Nanobody variants against a Dyadobacter resolvase domain

The target was the N-terminal domain of a Dyadobacter resolvase: MFIGYLPYGAEDIFLEKLQMAGCHQIIKESEAGSNAGLMRLIDSLNEGDVLILCHSSHAGTELDFLNVLIRVGCKCAHFVSIDQDLDTLRDTTFHCAEASH

The starting nanobody, numbered sequentially along its chain, was: QVQLVESGGGMVQPGGSLRLSCAASGFTFSSNADSWVRRAPGKGPEWVSTILVSSGNTDYADSVKGRFTISRDNAKNTLYLQMNSLKPEDTALYYCAKFTSYRGINGLYWGQGTQVTVSS

Folding the sequences together gives this model.
Amino acid sequence: MFIGYLPYGAEDIFLEKLQMAGCHQIIKESEAGSNAGLMRLIDSLNEGDVLILCHSSHAGTELDFLNVLIRVGCKCAHFVSIDQDLDTLRDTTFHCAEASH
Amino acid sequence: QVQLVESGGGMVQPGGSLRLSCAASGFTFSSNADSWVRRAPGKGPEWVSTILVSSGNTDYADSVKGRFTISRDNAKNTLYLQMNSLKPEDTALYYCAKFTSYRGINGLYWGQGTQVTVSS
């Protein structure tokens, strides 16, 4: 349900943040300079799942972060970025793509 | 209220081209990023392309790279998708999405979709 993601080599403080957020699973990227593990995680999301990152930079570039947000919306899942105070569960201005499905 | 309206869909033969547009109404400020998403028959939504408004940087799904071009008219806050060398597998309902962030309030808005059918 709550699934955290960490980029390759993330510091232990970020793991602790995800554990404190109540993540049921935490997926760590396996290759430096890659977000392929993040993309596979997003592809596996079910409706109502919550993807949690500590910070937008953990997804990669700004474009990578915004692509993550769009892709999570495509799954009718939710997205949280702790340090940026972004939470699609709280924000009523976010809409699920599947509303048109 | 915010409304996104896609247009430019239709029927076209394989190898043909179409240009999709996404216009916004009720929107008082520019979006930060715009995307195209498609849904093929019997499949879930598939991300197609994203453009960052501030930089113009773009990204594409592998299945459309080299054939599709995302662009926007910043003055009109209008999003486009130029689709060339169309294939039957590009048949889908195409949605635009606009992401906004203004004074700490984030919004992701979706259109109703425009149908693209590639068939001989």
């Amino acid at each position: 349900m709550f699934i955290g993601y960490l980029p390759y080599g993330a510091e232990d403080i970020f793991l602790e943040k995800l554990q404190m957020a109540g993540c049921h699973q935490i997926i760590k990227e396996s290759e430096a300079g890659s977000n392929a593990g993040l993309m596979r995680l997003i592809d596996s999301l079910n409706e109502g799942d919550v993807l949690i990152l500590c910070h937008s930079s953990h997804a990669g570039t700004e474009l990578d972060f915004l692509n993550v947000l769009i892709r999570v919306g495509c799954k009718c899942a939710h997205f949280v970025s702790i340090d940026q105070d972004l939470d699609t569960l709280r924000d009523t201005t976010f809409h699920c793509a599947e509303a048109s499905h | 209220q915010v409304q996104l309206v896609e247009s430019g869909g239709g029927m076209v033969q394989p190898g043909g081209s179409l240009r999709l547009s996404c216009a916004a109404s009720g929107f008082t400020f520019s979006s930060n990023a715009d995307s195209w998403v498609r849904r093929a028959p019997g499949k879930g939504p598939e991300w197609v392309s994203t453009i960052l408004v501030s930089s113009g940087n773009t990204d594409y799904a592998d299945s459309v790279k080299g054939r599709f071009t995302i662009s926007r008219d910043n003055a009109k806050n209008t999003l486009y998708l130029q689709m060339n060398s169309l294939k039957p597998e590009d048949t889908a309902l195409y949605y635009c999405a606009k992401f906004t962030s203004y004074r700490g309030i984030n919004g992701l808005y979706w259109g109703q979709g425009t149908q693209v059918t590639v068939s001989s």

All structures and outcomes reported here are computed predictions that have not been verified by measurement.

As a result of D59N and I105L, predicted affinity decreased. In the binder's CDR2 loop, Asp59 had rested against target Leu63, whereas Ile105 in CDR3 had no stable contact. The variant could not be placed reliably on the target, which left the cause open.

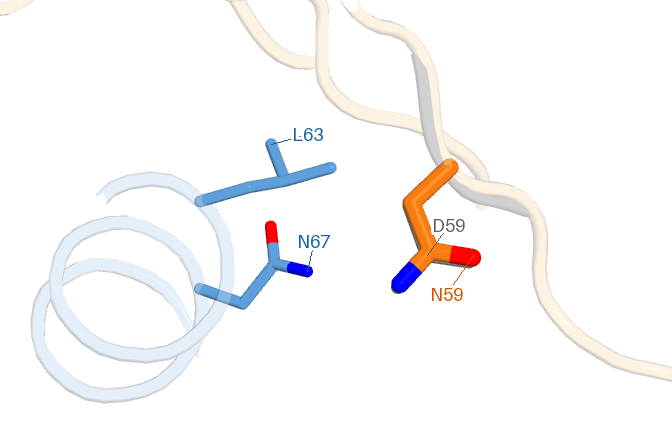
D59N overlaid on the earlier pose near target Leu63 and Asn67, with the old side chain gray, the new one orange and target residues blue. Throughout, dashed lines are the polar contacts of just the one model drawn; the text counts only contacts that most of the models share.

The sequence containing N106Y and L108S was predicted to bind more loosely than the start. In CDR3, Asn106 had touched target Leu86 and Phe94 and made a backbone hydrogen bond with Thr93, while Leu108 had lain against target Ile70 and Phe94. No dependable pose emerged, but a small polar serine would probably cover those hydrophobic residues poorly.

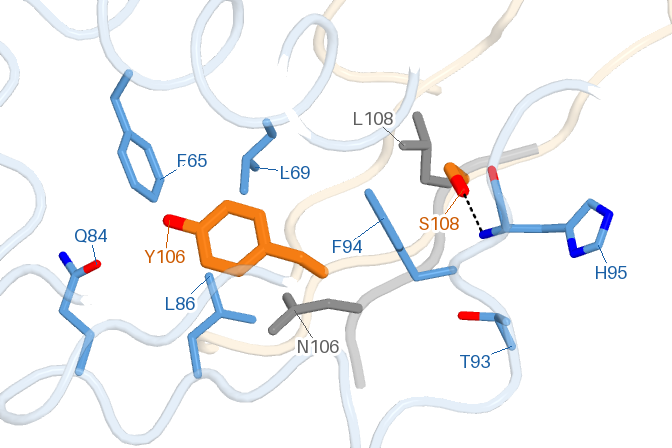
N106Y and L108S near target Leu86, Thr93 and Phe94.

In terms of predicted binding, T50Q and A97N made the binder inferior to the start. Thr50 in CDR2 had contacted target Leu63 and hydrogen-bonded to Asn67, and Ala97 in CDR3 had grazed target Ile70. The new pose was uncertain, though larger polar side chains may have fitted badly against this helix.

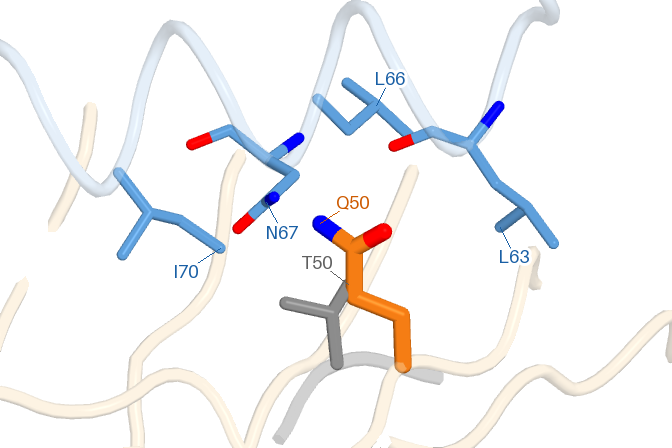
T50Q near target Leu63, Leu66, Asn67 and Ile70.

Model output for A33Y and Y109T indicated impaired binding. Ala33 in CDR1 had sat against target Leu66, and Tyr109 in CDR3 had only brushed target Thr93 and His95. A tyrosine at binder position 33 may have crowded the helix, although there was no reliable pose to confirm this.

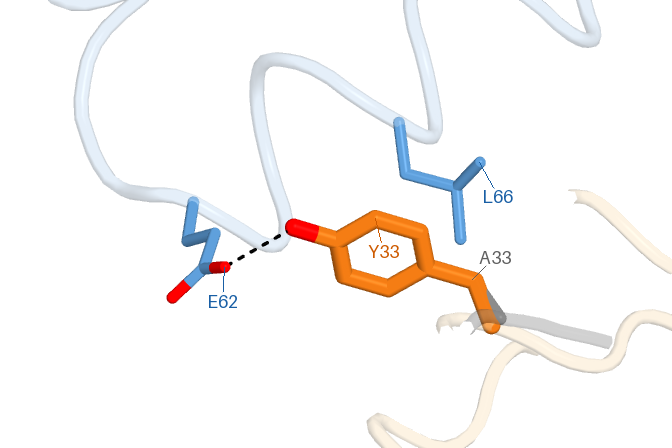
A33Y near target Glu62 and Leu66.

With T58L and A97I in place, the modelled binder engaged the target about as well as the start. Leu58 in CDR2 skimmed target Leu63, much as threonine had. Binder Ile97 made fuller contact with target Ile70 than alanine had, but the pair brought no net benefit, and the starting design was retained.

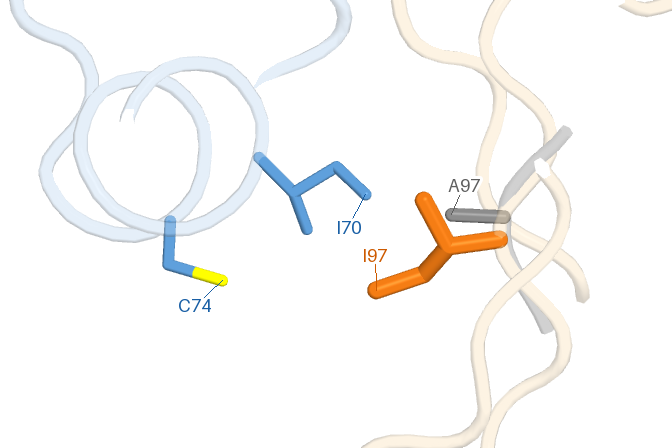
A97I near target Ile70 and Cys74.

As a result of N57E and F99Y, predicted affinity increased. Glu57 in CDR2 reached target Leu63, where asparagine had made no steady contact. Tyr99 in CDR3 kept phenylalanine's contacts with target Leu66, Leu69 and Phe94 and added Leu86. Binder Leu108 also gained a backbone hydrogen bond with target His95, and framework Trp110 met target Gly73 and Cys96. Broader packing plausibly explained the gain, and both mutations were carried forward.

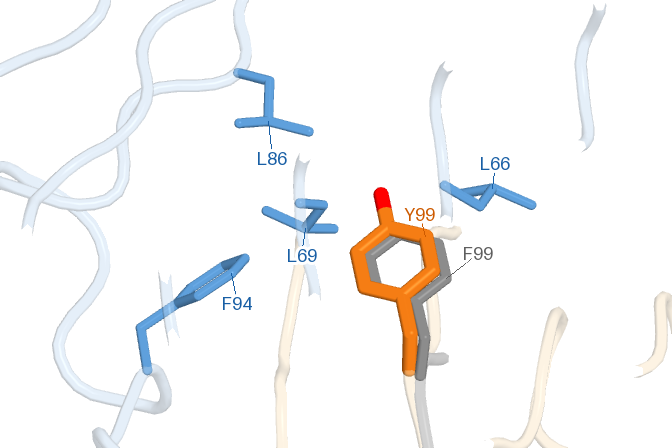
F99Y near target Leu66, Leu69, Leu86 and Phe94.

The sequence containing A33V and G107H was predicted to bind far more tightly than the best design so far. Binder Val33 spanned target Leu66 and Ile70, where alanine had reached only Leu66, and His107 in CDR3 settled against target Thr93, which glycine had merely grazed. New hydrogen bonds joined binder Trp47 and Asn106 to target Asn67 and Asp91, respectively, although binder Arg39 and Asp59 lost contacts. Both larger side chains may have filled spare space, but their contributions could not be separated. Both were kept.

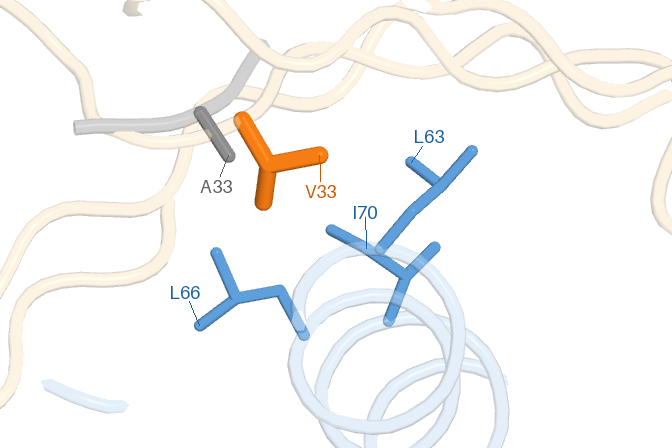
A33V near target Leu63, Leu66 and Ile70.

For predicted binding, L52I and I105V made the binder far inferior to the best design so far. Ile52 in CDR2 kept leucine's contact with target Glu62 and added Leu63. However, binder Ile105 had by now come to rest on target Asp91, and the shorter valine lost that contact. Binder Val33 also parted from target Ile70, suggesting that small changes in shape disturbed the wider fit.

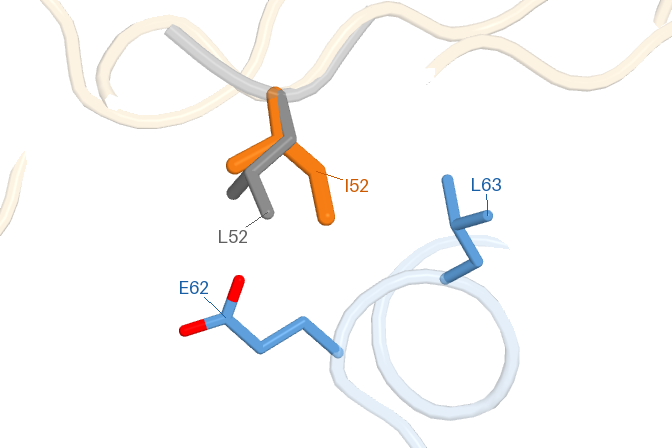
L52I near target Glu62 and Leu63, with the old binder overlaid on the new pose.

Model output for V33A and H107E showed greatly impaired binding. Binder Ala33 held target Leu66 but no longer reached Ile70, and binder Glu107 scarcely touched target Thr93. Both positions lost packing together, so neither could be blamed alone.

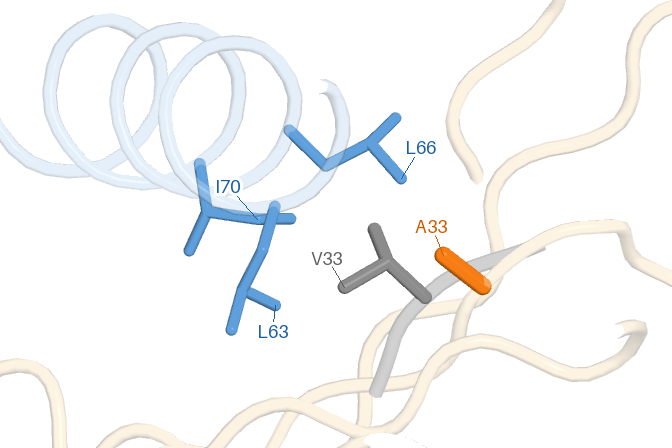
V33A near target Leu63, Leu66 and Ile70.

With I51E and S54P in place, predicted engagement was far worse than for the best design so far. These CDR2 residues lost their faint contacts with target Leu63 and Glu62, respectively, which seemed too little to explain the result. A new charge and a rigid proline may have distorted the loop, and binder Trp47 and Asn106 each lost a hydrogen bond to the target.

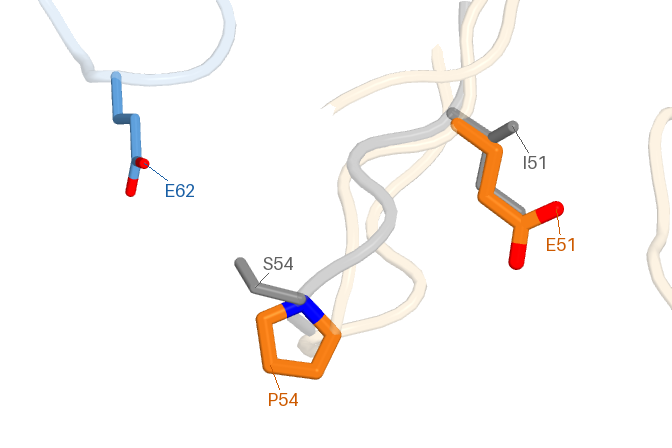
S54P and I51E with target Glu62.

As a result of E57V and Y109M, predicted affinity fell sharply. Binder Val57 still touched target Leu63, but binder Met109 lost the contact that tyrosine made with target His95 in the best design so far. Losing that ring may have loosened CDR3, whose Asn106 also gave up a hydrogen bond to target Asp91.

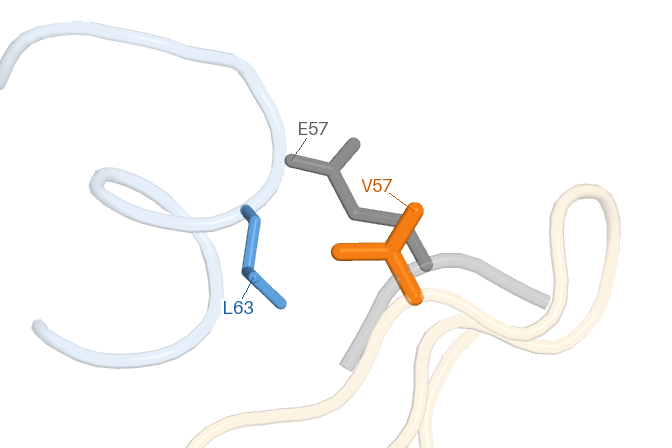
E57V near target Leu63.

The sequence containing E57I and Y109N was predicted to bind far more loosely. The same two binder residues, partners of target Leu63 and His95, were replaced, and no trustworthy pose resulted. The glutamate, the tyrosine or both evidently mattered.

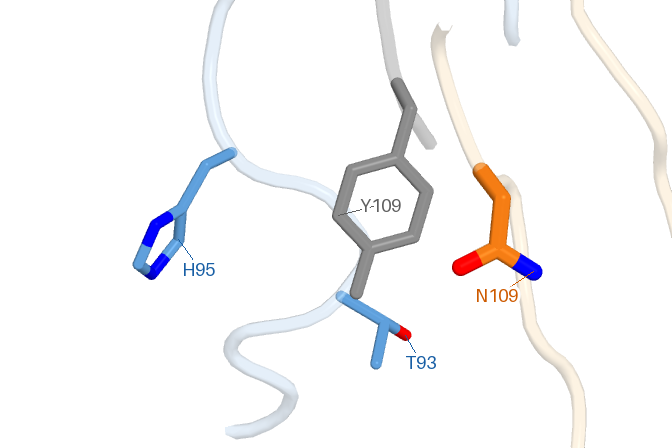
Y109N near target Thr93 and His95.

In modelled binding, Y102F and H107R left the binder far inferior to the best design so far. CDR3 position 102 had no stable contact with either side chain, and binder Arg107 touched target Thr93 as histidine had. The pose shifted, however, separating binder Val33 from target Ile70 and breaking a backbone hydrogen bond between binder Leu108 and target Thr93. The long, charged arginine may have been hard to accommodate.

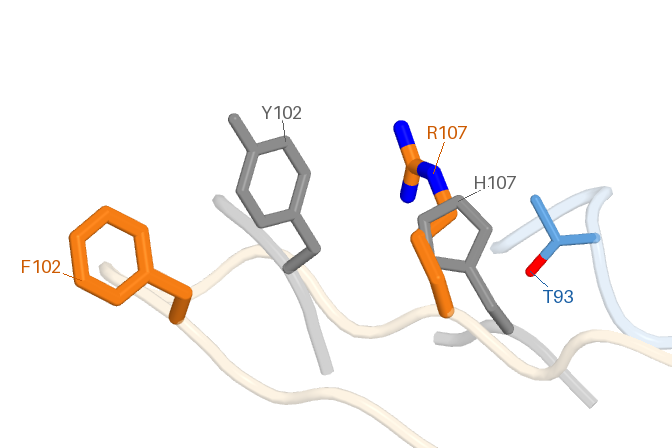
H107R and Y102F with target Thr93.

Model output for L52I and L108M pointed to severely impaired binding. Binder Ile52 traded target Glu62 for Leu63 and Leu66. Binder Leu108 had touched target Phe94 and paired its backbone with those of Thr93 and His95, whereas methionine lay against target Leu69 and Ile70 instead. The new hydrophobic contacts apparently did not make up for the lost pairing.

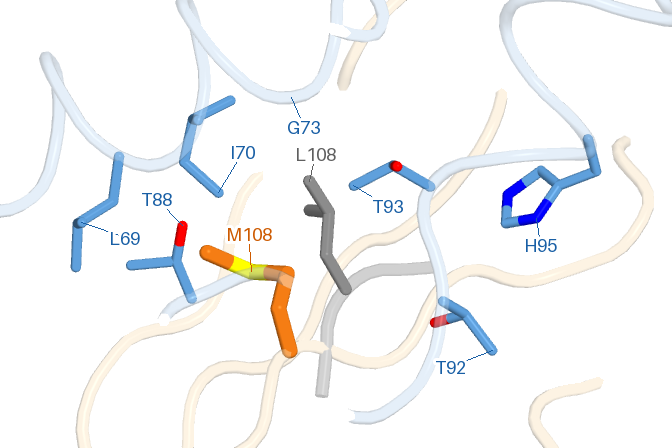
L108M near target Leu69, Ile70, Thr93 and His95.

With V33Y and E57R in place, the target was expected to be engaged far worse. Binder Val33 had fitted against target Leu66 and Ile70, and binder Glu57 against target Leu63. The pose was unresolved, but the result was again consistent with tyrosine being too bulky at position 33.

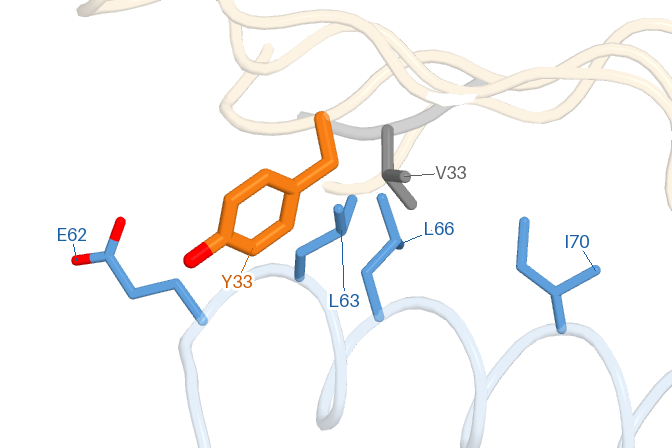
V33Y near target Glu62, Leu63, Leu66 and Ile70.

As a result of I51L and E57Y, computed affinity dropped steeply. Binder Ile51 had grazed target Leu63, and binder Glu57 had leaned on it. Without a reliable pose, the contacts offered no explanation.

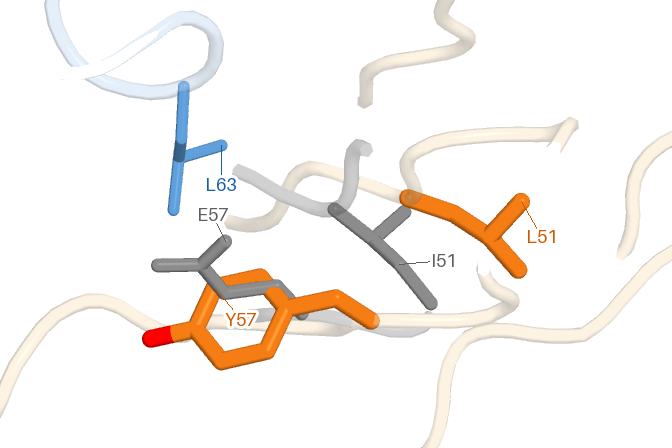
E57Y and I51L near target Leu63.

The sequence containing S35D and Y99L was modelled as binding far more loosely. Ser35 in CDR1 had abutted target Ile70, and binder Tyr99 had covered target Leu66 and Leu69. The variant's placement was uncertain, but burying a charge on this hydrophobic patch and removing an aromatic ring could each have been costly.

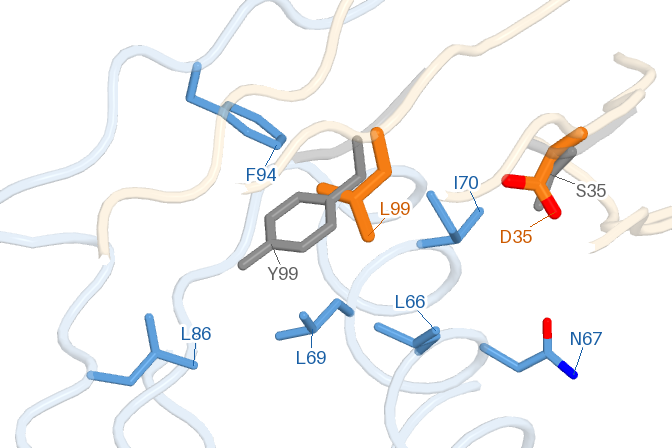
Y99L and S35D near target Leu66, Leu69 and Ile70.

In terms of predicted binding, N106S and H107R made the binder far inferior to the best design so far. Binder Asn106 had hydrogen-bonded to target Asp91 and Thr93, whereas serine only skimmed target Gln84, Asp85 and Leu86. In a shifted pose, binder Arg107 left target Thr93 for a salt bridge with target Asp91, close to the like charge of target Arg90. That bridge seemed a poor substitute for the lost hydrogen bonds.

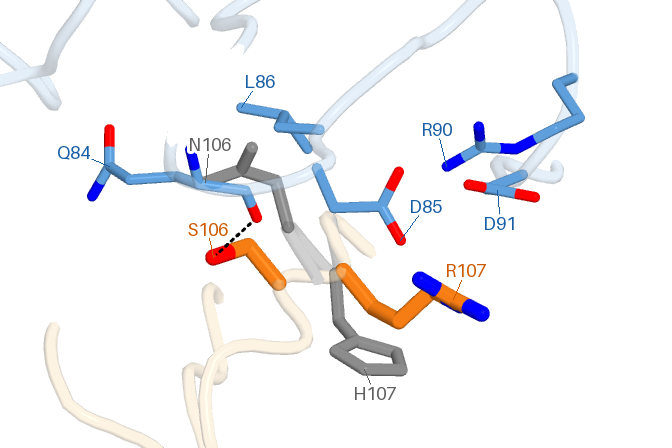
N106S and H107R near target Leu86, Arg90 and Asp91, with the old binder overlaid on the new pose.

The best design overall carried A33V, N57E, F99Y and G107H. It was predicted to bind far better than the start, with moderate confidence in its interface. Its sequence was: QVQLVESGGGMVQPGGSLRLSCAASGFTFSSNVDSWVRRAPGKGPEWVSTILVSSGETDYADSVKGRFTISRDNAKNTLYLQMNSLKPEDTALYYCAKYTSYRGINHLYWGQGTQVTVSS

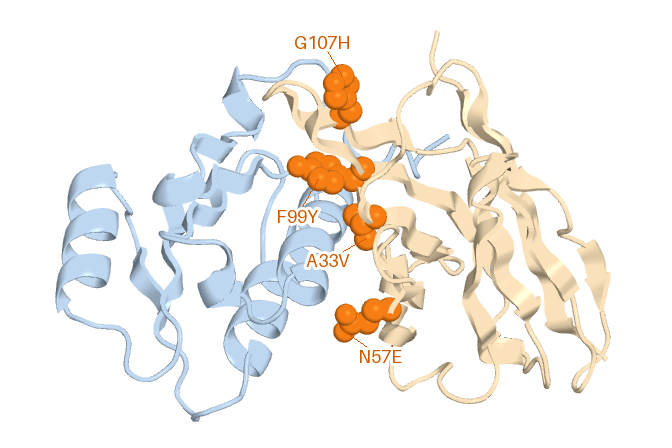
The final complex, with the target pale blue, the binder pale orange and side chains that differ from the start as orange spheres.

The predictions favored a binder that covered two parts of the target. On the helix bearing target Leu63, Leu66, Leu69 and Ile70, they favored a compact hydrophobic valine at binder position 33, an aromatic tyrosine at 99, a small uncharged residue at 35, leucine at 52 and glutamate at 57. Binder Trp47 and Thr50 supplied hydrogen bonds to target Asn67. Along the target loop from Asp91 to Ala97, they favored a CDR3 with hydrogen bonds from Asn106, backbone pairing at Leu108 and packing from Ile105, His107 and Tyr109, followed by the broad ring of framework Trp110.

Because every variant changed two residues, these preferences remained inferences. The predictions argued against a bulky ring at binder position 33, an acid at 35 or 51, proline at 54, a charged side chain at 107, and substitutions that traded the CDR3 hydrogen bonds for new contacts elsewhere.